The binder covers a patch of an archaeal methylated-DNA--[protein]-cysteine S-methyltransferase where a strand and the loop after it lie beside helices. The patch is largely hydrophobic, with charged side chains around it.

Target sequence: MVFQFFSTFFSLFDTFTIIWVENDSDVRVQRIFLSDPVKKSEIKAIEAFKEVESSSSSIIEELGLKIIQFLEGEKIIFDLQLIDFDQCSNIQKKVLLAEHGIPRGWVSTYKQIANKIGIPNGARVVGNALARNSFPIIIPCHRAIKSNGELGGFQGGIKMKRILLEMEGIEFSSKGKVITNNICY

The starting binder, a 66-residue helical minibinder: MRRELFEFVFEQLKEYFSSQGIELKDEEFKKLLKDFMEFLEKLDVKERQEAYKGAYEYLRELAAKQ

Computed backbone of the complex, before any changes:
């Protein structure tokens, strides 16, 4: 029997909410919602998953505390063992895995990620897949930017995206464009 | 606490109070925020989450009274 739950955590960036399932003591993460200036993560979760109920798990609590620490600027590397990729398309999974590989203090562009995963002229496809990223922070989609140095979107809002990059050592021009030699792919 | 994160929190609170018609004295508010951040550094991550919860629930109560 599969039970679907949510857990909400408070951070310096307001709440984030983890949607998770448990099957015979196997715990998997299905979605992470961030708060943005318009809507809080717990509201996003209830609107998207009408039958989930609040619960706790020691595994999910531990993950939530690691996300809090990451959001405080700690150098945390997330593995993907808890992530449920079953609801991702093959293309989305490839994008998310390439994104996960971008190290702290580095960025990539949607175009370079598309080339990395073998989709020529696929910058738009990559951008759409990252906009629908079900696992922000664990999959660090804040590290993908436009080829012209502009930030692009982020589930937590563009101010949060900029702050996360600044904490990782990325500098910005007066026009708000990324300035770095640390570009992977 | 990273300087960028401190500045983000400060600007968010300043924007909130400005939207309520309250002009904050920047230096006094910066000192309060600095003291709060130093307090947080003495806590473990579970205790820090409780502090964040208290702060954001308070801000939400203020917004709801508008």
């Amino acid at each position: 029997m599969v039970f679907q739950f949510f857990s909400t955590f408070f951070s310096l960036f307001d709440t984030f909410t983890i949607i998770w399932v448990e099957n015979d003591s196997d715990v998997r993460v299905q979605r992470i919602f961030l708060s943005d200036p318009v809507k809080k993560s717990e509201i996003k979760a209830i609107e998207a998953f009408k039958e989930v109920e609040s619960s706790s798990s020691s595994i999910i609590e531990e993950l939530g505390l690691k996300i809090i620490q990451f959001l405080e600027g700690e150098k945390i590397i997330f593995d993907l063992q808890l992530i449920d990729f079953d609801q991702c398309s093959n293309i989305q999974k490839k994008v998310l895995l390439a994104e996960h590989g971008i190290p702290r203090g580095w960025v990539s562009t949607y175009k370079q990620i598309a080339n990395k995963i073998g989709i020529p002229n696929g910058a738009r496809v990559v951008g759409n897949a990252l906009a629908r990223n079900s696992f922000p922070i664990i999959i660090p989609c804040h590290r993908a930017i436009k080829s012209n140095g502009e930030l692009g979107g982020f589930q937590g809002g563009i101010k949060m995206k900029r702050i996360l990059l600044e904490m990782e050592g990325i500098e910005f021009s007066s026009k708000g464009k990324v300035i770095t030699n640390n570009i992977c792919y | 606490m990273r300087r960028e994160l401190f500045e983000f929190v400060f600007e968010q609170l300043k924007e909130y109070f400005s939207s309520q018609g309250i002009e904050l004295k920047d230096e006094e508010f910066k000192k309060l925020l600095k003291d709060f951040m130093e307090f947080l550094e003495k806590l473990d991550v579970k205790e820090r989450q409780e502090a964040y919860k208290g702060a954001y629930e308070y801000l939400r109560e203020l917004a709801a009274k508008q």

The binder's first helix lies over target Leu12, Phe13 and the helix bearing Ile163 and Met167. Its third helix covers target Phe10, Asp14 and the helix bearing Glu72. All structures and changes in binding described here are predictions, not measurements.

Each design makes its swaps in the baseline, the best binder so far. Swapped residues always belong to the binder.

## Design 1

Q: Glu4 rests on target Glu166, while Tyr52 covers target Phe10, Ser11 and Leu12 and hydrogen-bonds to Glu72. Is Glu4 to Arg with Tyr52 to Phe worth synthesizing for tighter binding?

A: No, it is predicted to bind worse, so the start remains the baseline. Arg4 gains a salt bridge to target Glu166 but sits near the like-charged Arg162. Phe52 keeps the packing without the hydrogen bond. Either the repulsion or the missing hydroxyl could be responsible.

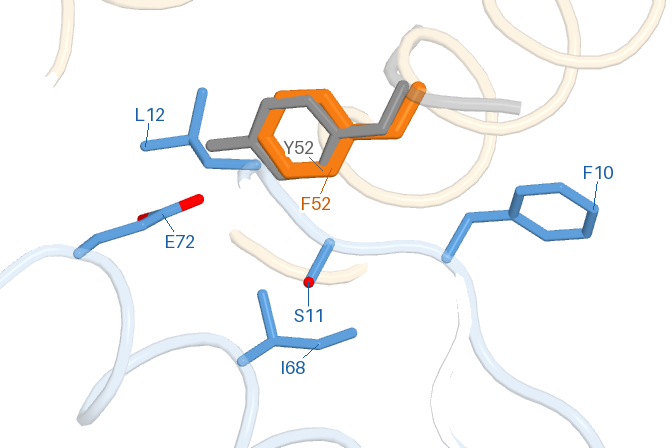
Tyr52 to Phe, with the old side chain gray, the new one orange, and target residues, including Phe10, Leu12 and Glu72, blue. Dashes in these pictures mark polar contacts in a single prediction; only those that persist from model to model count as bonds in the text.

## Design 2

Q: Phe8 lies against target Phe13, Lys159 and Ile163. Tyr56 touches target Phe10 and hydrogen-bonds to the backbone of Leu12 and Asp14. How does Phe8 to Tyr with Tyr56 to Lys rate?

A: Beneficial, by prediction, and both swaps enter the baseline. Tyr8 keeps the same neighbors. Lys56 trades the tyrosine's contacts for a salt bridge with target Asp14, despite Lys40 nearby. That charge pairing may explain the gain, though neither swap is tested alone.

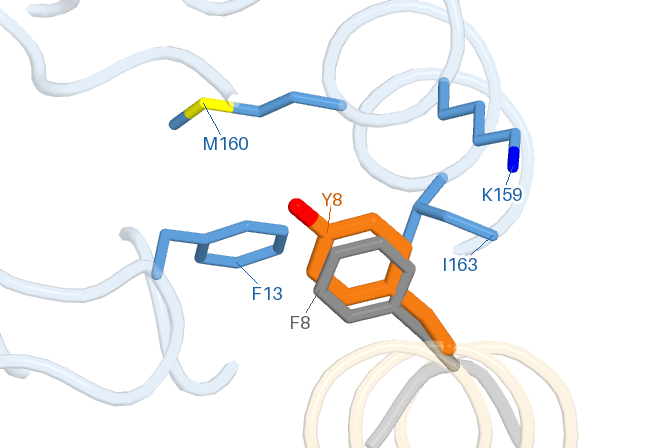
Phe8 to Tyr beside target Phe13, Lys159, Met160 and Ile163.

## Design 3

Q: Tyr8 contacts target Phe13, Lys159 and Ile163, and Arg48 forms salt bridges with target Glu72 and Glu74. What do Tyr8 to Phe and Arg48 to Leu mean for target engagement?

A: Much weaker predicted engagement, and the baseline stands. No reliable bound arrangement emerges, so new contacts cannot be read. Leucine plausibly deprives an acidic patch of its positive partner.

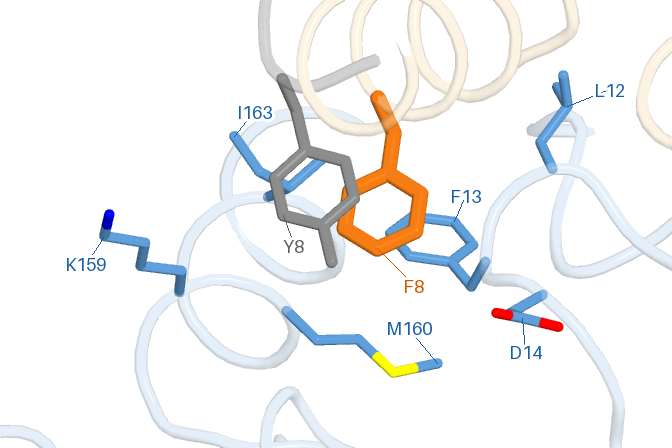
Tyr8 to Phe, overlaid on the baseline's pose, near target Phe13, Lys159 and Ile163.

## Design 4

Q: Arg2 leans on target Met167, and Val9 on target Leu12. Is Arg2 to Ile with Val9 to Ala worth making?

A: No, its computed binding is far worse, and both swaps are dropped. The binder shifts, bringing Ile2 to target Glu72 and Ala9 to target Ile163, while binder Leu5 and Tyr8 leave target Phe13. One or both original side chains may hold the first helix in register.

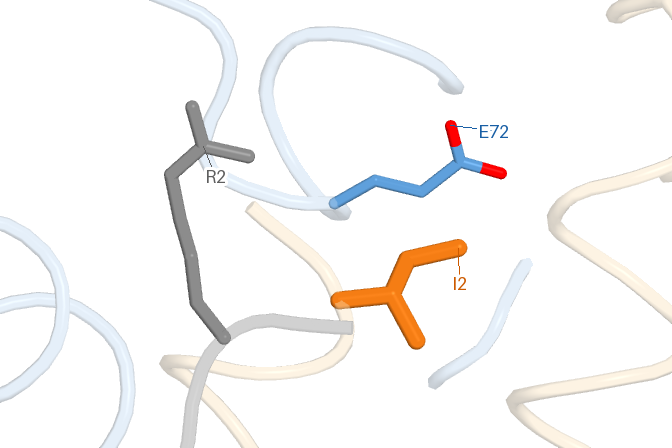
Arg2 to Ile near target Glu72, with the old binder overlaid on the new pose.

## Design 5

Q: Leu5 nestles among target Leu12, Phe13, Glu72 and Met167, and Tyr8 meets target Phe13, Lys159 and Ile163. How does Leu5 to Val with Tyr8 to Phe rate?

A: Harmful, the prediction suggests, so the baseline stays. Phe8 keeps the ring's contacts, but Val5 no longer reaches target Phe13 or Glu72, and binder Val9 loses target Leu12. The shorter valine probably underfills the space that leucine occupies.

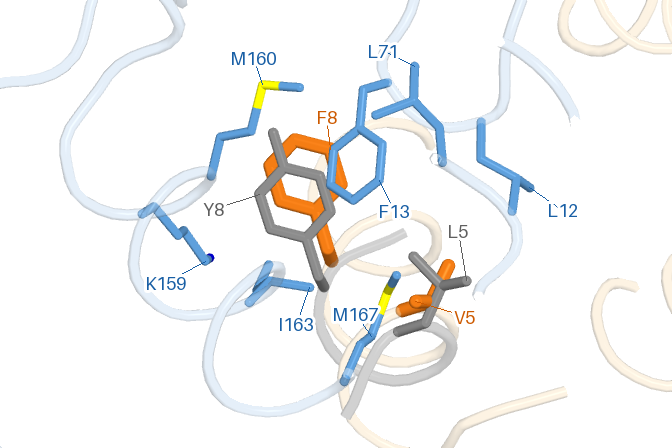
Leu5 to Val and Tyr8 to Phe among target Leu12, Phe13, Ile163 and Met167.

## Design 6

Q: Leu5 and Tyr52 both touch target Leu12 and Glu72, with the tyrosine hydrogen-bonded to the latter. What follows for engagement from Leu5 to Met and Tyr52 to Met?

A: Weaker engagement is expected, and neither swap is kept. The methionines retain the hydrophobic neighbors, but both lose target Glu72. Flexible, nonpolar chains seem a poor substitute for the original shapes and the hydroxyl.

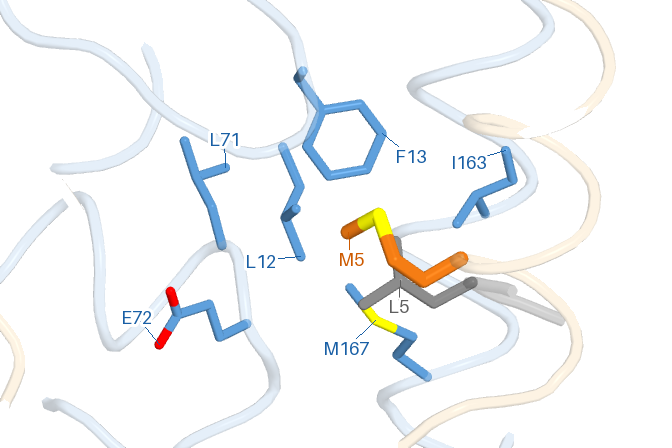
Leu5 to Met amid target Leu12, Phe13, Glu72 and Met167.

## Design 7

Q: Met1 has no lasting contact in the baseline. Gln49 touches target Phe9, Phe10 and Ile68 and hydrogen-bonds to the Phe10 backbone. Is Met1 to Phe with Gln49 to His worth synthesizing?

A: Yes, it is predicted to bind better, and it becomes the baseline. Phe1 settles onto target Leu12 and Glu72, while His49 preserves the glutamine's packing and hydrogen bond. The added aromatic contact is a plausible cause, although histidine may contribute.

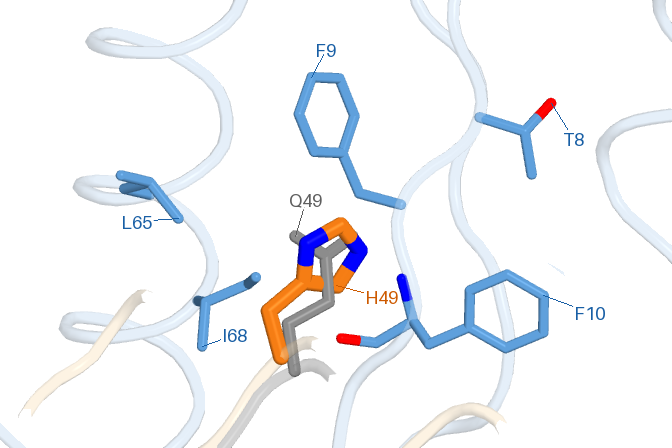
Gln49 to His beside target Phe9, Phe10 and Ile68.

## Design 8

Q: Tyr8 sits against target Phe13, Lys159 and Ile163, while Gln12 only grazes that lysine. How does Tyr8 to Phe with Gln12 to Glu rate?

A: Neutral, as computed, leaving the baseline in place. Phe8 packs as tyrosine does, and Glu12 forms a salt bridge with target Lys159, but binder Arg2 loses its hydrogen bond to target Met167. These changes may cancel, or each may matter little.

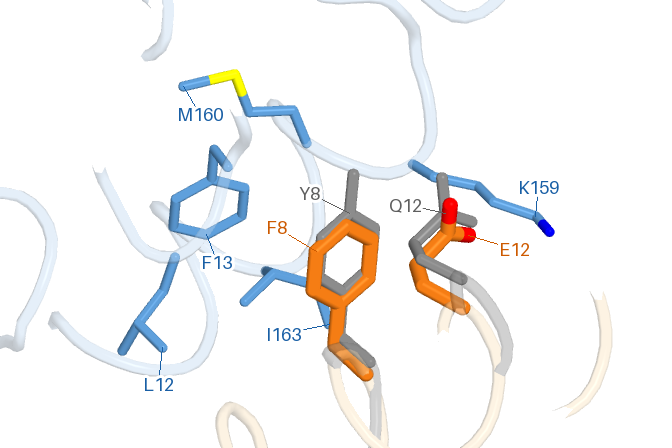
Tyr8 to Phe and Gln12 to Glu near target Phe13, Lys159 and Ile163.

## Design 9

Q: Val9 touches target Leu12, and Tyr52 spans target Phe10 to Leu12 while bonding to Glu72. How should Val9 to Ile and Tyr52 to Phe affect engagement?

A: Modelled engagement weakens, so the baseline holds. Ile9 still meets target Leu12, but Phe52 and binder Leu5 both lose target Glu72. Together with design 1, this points toward a useful role for the Tyr52 hydroxyl.

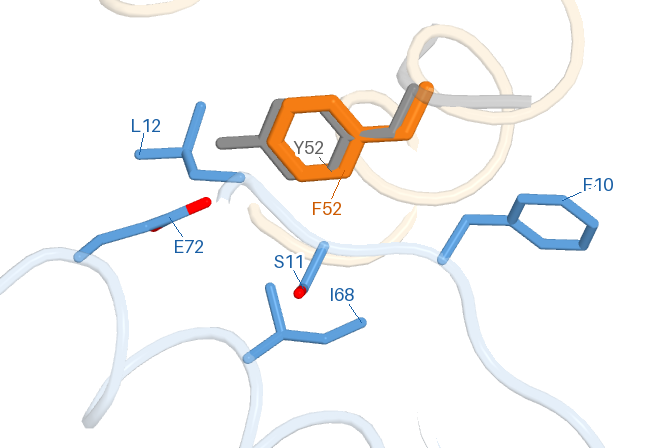
Tyr52 to Phe beside target Phe10, Ser11, Leu12 and Glu72.

## Design 10

Q: Phe1 covers target Leu12 and Glu72, and Glu15 pairs with target Lys159. Does Phe1 to Val with Glu15 to Lys merit synthesis?

A: No, poorer binding is predicted, and the swaps are set aside. Neither new residue holds a contact with the target. Valine is probably too short to replace the ring, and lysine cannot pair with another lysine, but the two costs cannot be separated here.

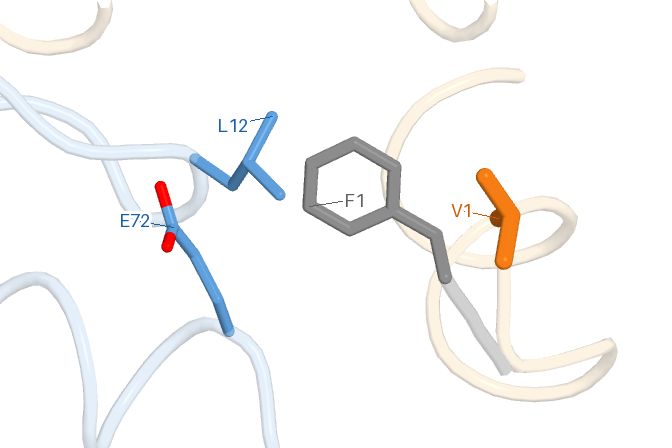
Phe1 to Val near target Leu12 and Glu72.

## Design 11

Q: Tyr8 adjoins target Phe13, Lys159 and Ile163, whereas Gln20, further along the first helix, has no stable target partner. How does Tyr8 to Phe with Gln20 to Asn rate?

A: Most likely neutral, according to the prediction, and the baseline is unchanged. Phe8 keeps target Phe13 and Ile163 but loses Lys159, and Asn20 stays out of contact. The hydroxyl at position 8 therefore appears dispensable.

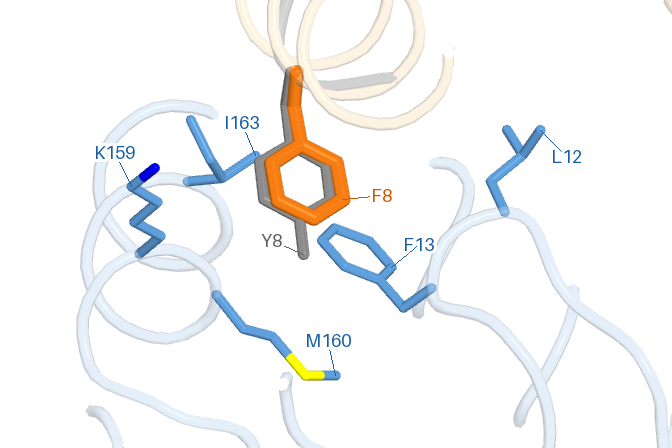
Tyr8 to Phe with target Leu12, Phe13, Lys159 and Ile163.

## Design 12

Q: Glu4 rests on target Glu166, and Lys56 pairs with target Asp14 near Lys40. What do Glu4 to Ile and Lys56 to Asn do to engagement?

A: No real change is predicted, so neither is adopted. Ile4 touches target Ile163 as well as Glu166. Asn56 meets target Phe10 and hydrogen-bonds to Asp14, and binder Arg60 gains a salt bridge to target Glu42. A neutral polar partner may be enough for the aspartate.

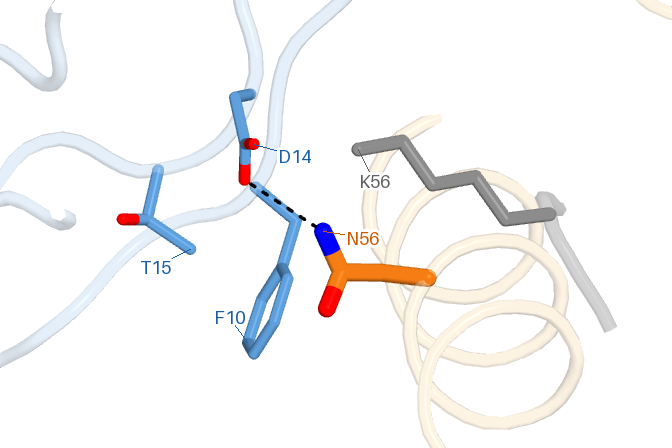
Lys56 to Asn near target Phe10, Asp14 and Thr15, with the old binder overlaid on the new pose.

## Design 13

Q: Glu4 contacts target Glu166, and Gln12 brushes target Lys159. Is Glu4 to Pro with Gln12 to Lys worth making for tighter binding?

A: No, it is expected to bind worse, and the baseline remains. Pro4 touches target Ile163 and Glu166, Lys12 finds no partner, and binder Glu15 loses its salt bridge to target Lys159. Proline may disturb the start of the helix, or added positive charge may be unwelcome near that lysine.

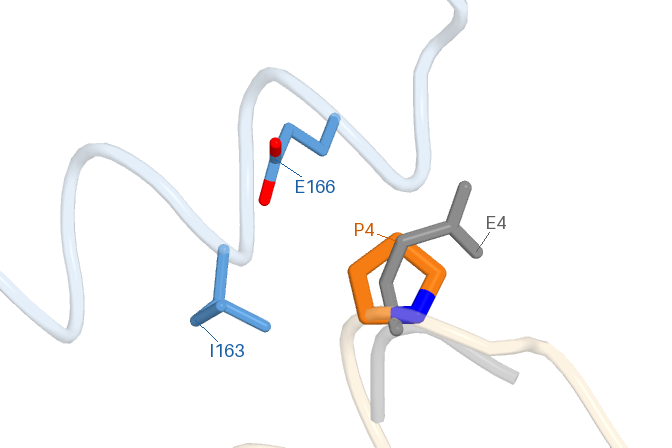
Glu4 to Pro beside target Ile163 and Glu166.

## Design 14

Q: Arg2 lies on target Met167 and hydrogen-bonds to its backbone, while Tyr8 covers target Phe13, Lys159 and Ile163. How does Arg2 to Met with Tyr8 to Ala rate?

A: Very harmful, by prediction, and both swaps are discarded. The binder moves, Met2 lands on target Glu72, and Ala8 makes no lasting contact. Binder Phe1 and Glu4 lose their partners too. Removing the ring and the hydrogen bond together probably unseats the first helix.

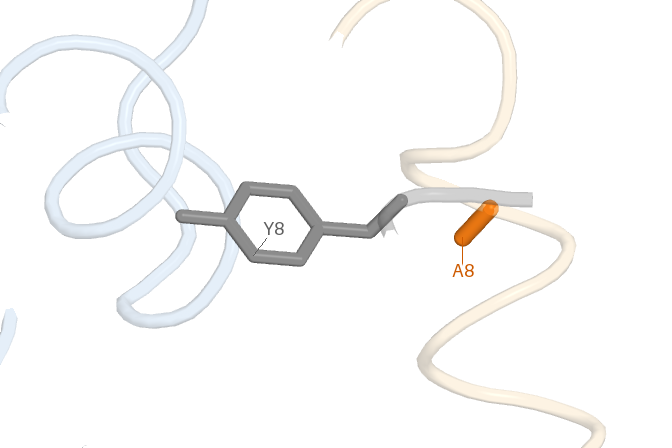
Tyr8 to Ala, with the old binder overlaid on the new pose and no target residue close enough to draw.

## Design 15

Q: Glu23 and Lys25 sit in a binder loop without steady contact with the target. What is the consequence of Glu23 to Asn and Lys25 to Ser for engagement?

A: Computed engagement is about the same, so the baseline carries on. Neither new residue engages the target, which probably explains the tolerance. Binder Tyr8 and Glu15 lose target Lys159, suggesting that those contacts are not essential.

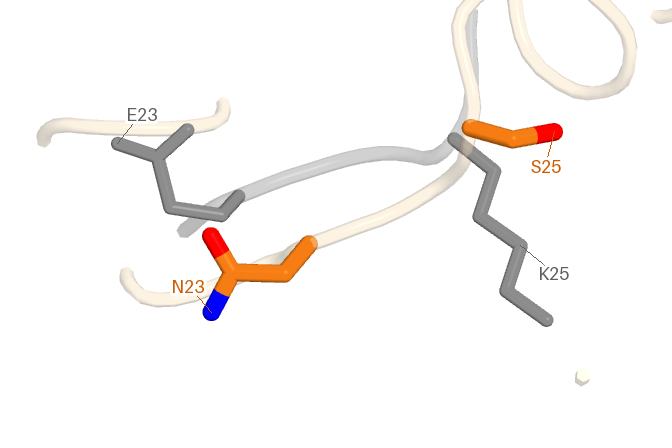
Glu23 to Asn and Lys25 to Ser, with no target residue near enough to show.

## Design 16

Q: Val9 touches target Leu12, and Lys53 lies along target Phe10. Is Val9 to Trp with Lys53 to Thr worth synthesizing?

A: No, predicted binding falls, and the baseline is retained. Both contacts persist, and Trp9 adds a hydrogen bond to the target Leu12 backbone, while binder Glu15 loses its salt bridge. The contacts do not clearly explain the decline. Tryptophan's bulk or threonine's poor fit to helices might contribute.

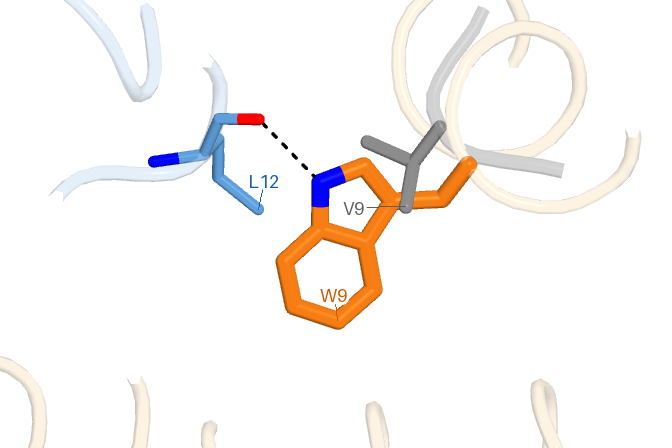
Val9 to Trp beside target Leu12.

## Design 17

Q: Arg2 holds target Met167 through packing and a backbone hydrogen bond, and Glu4 meets target Glu166. How does Arg2 to Met with Glu4 to Tyr rate?

A: Strongly harmful, as modelled, so neither goes forward. Met2 and Tyr4 keep the same packing partners, but methionine's side chain cannot donate the hydrogen bond. That bond also disappears in design 8 without a net penalty, so arginine's charge or shape, or the new tyrosine, may matter too.

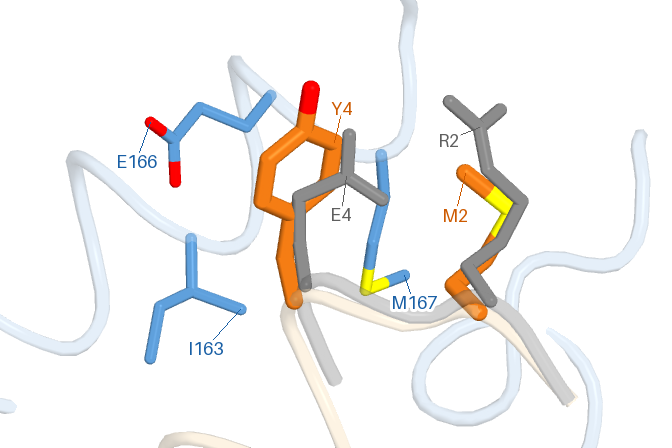
Arg2 to Met and Glu4 to Tyr near target Ile163, Glu166 and Met167.

## Design 18

Q: Met37 reaches target Leu12 from the second helix, and Lys53 rests on target Phe10. What do Met37 to Leu and Lys53 to Phe mean for engagement?

A: Far weaker engagement is predicted, and the baseline stands. Leu37 only skims target Leu12, Phe53 stays on target Phe10, and binder Arg2 loses its hydrogen bond to target Met167. Looser packing may contribute, but these modest changes do not fully explain so large a drop.

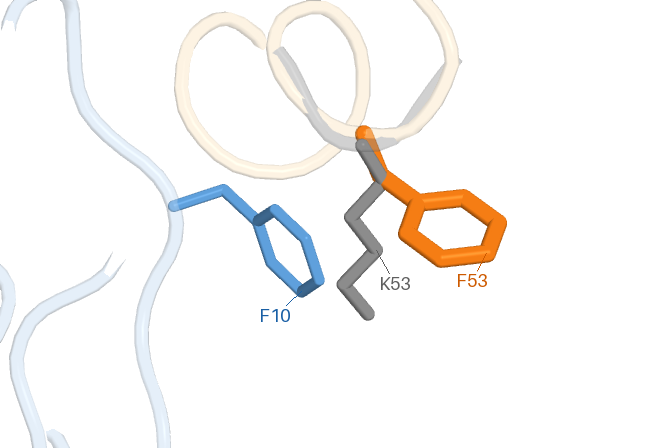
Lys53 to Phe beside target Phe10.

## What this target wants

The best binder overall is design 7, which carries Met1 to Phe, Phe8 to Tyr, Gln49 to His and Tyr56 to Lys. It is predicted to bind far better than the start, with a confidently modelled interface.

Its sequence: FRRELFEYVFEQLKEYFSSQGIELKDEEFKKLLKDFMEFLEKLDVKERHEAYKGAKEYLRELAAKQ

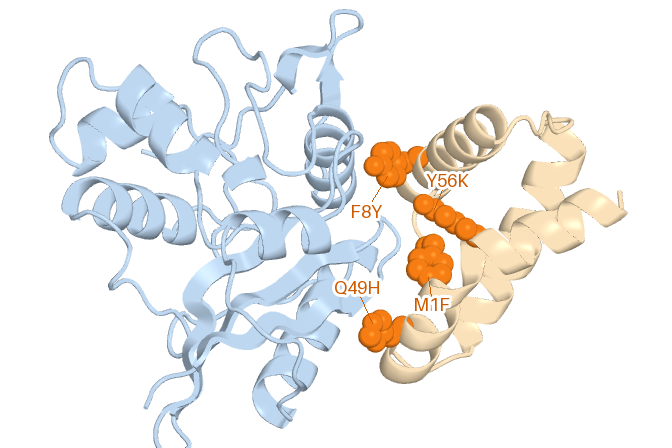
The whole final complex, with the target pale blue, the binder pale orange, and side chains that differ from the start as orange spheres.

The predictions favor close hydrophobic cover over target Leu12, Phe13 and Ile163. The binder supplies it with Phe1, Leu5, either aromatic ring tried at position 8, a compact Val9 and a long Met37. Along the third helix, Val45 covers target Leu65 and Ile68, while His49 and Lys53 lie on target Phe10.

Around that core, they favor matched polar groups: Arg2 at target Met167, Arg48 between target Glu72 and Glu74, the Tyr52 hydroxyl on target Glu72, and lysine or asparagine at position 56 facing target Asp14. Binder positions 20, 23 and 25 appear tolerant of polar swaps.

Because the swaps come in pairs, each position's role remains an inference. Still, the predictions argue against making Arg2 or Arg48 hydrophobic, shrinking the side chains at positions 1, 5 or 8, replacing Val9, Tyr52 or Lys53, and placing lysine at positions 12 or 15, near target Lys159.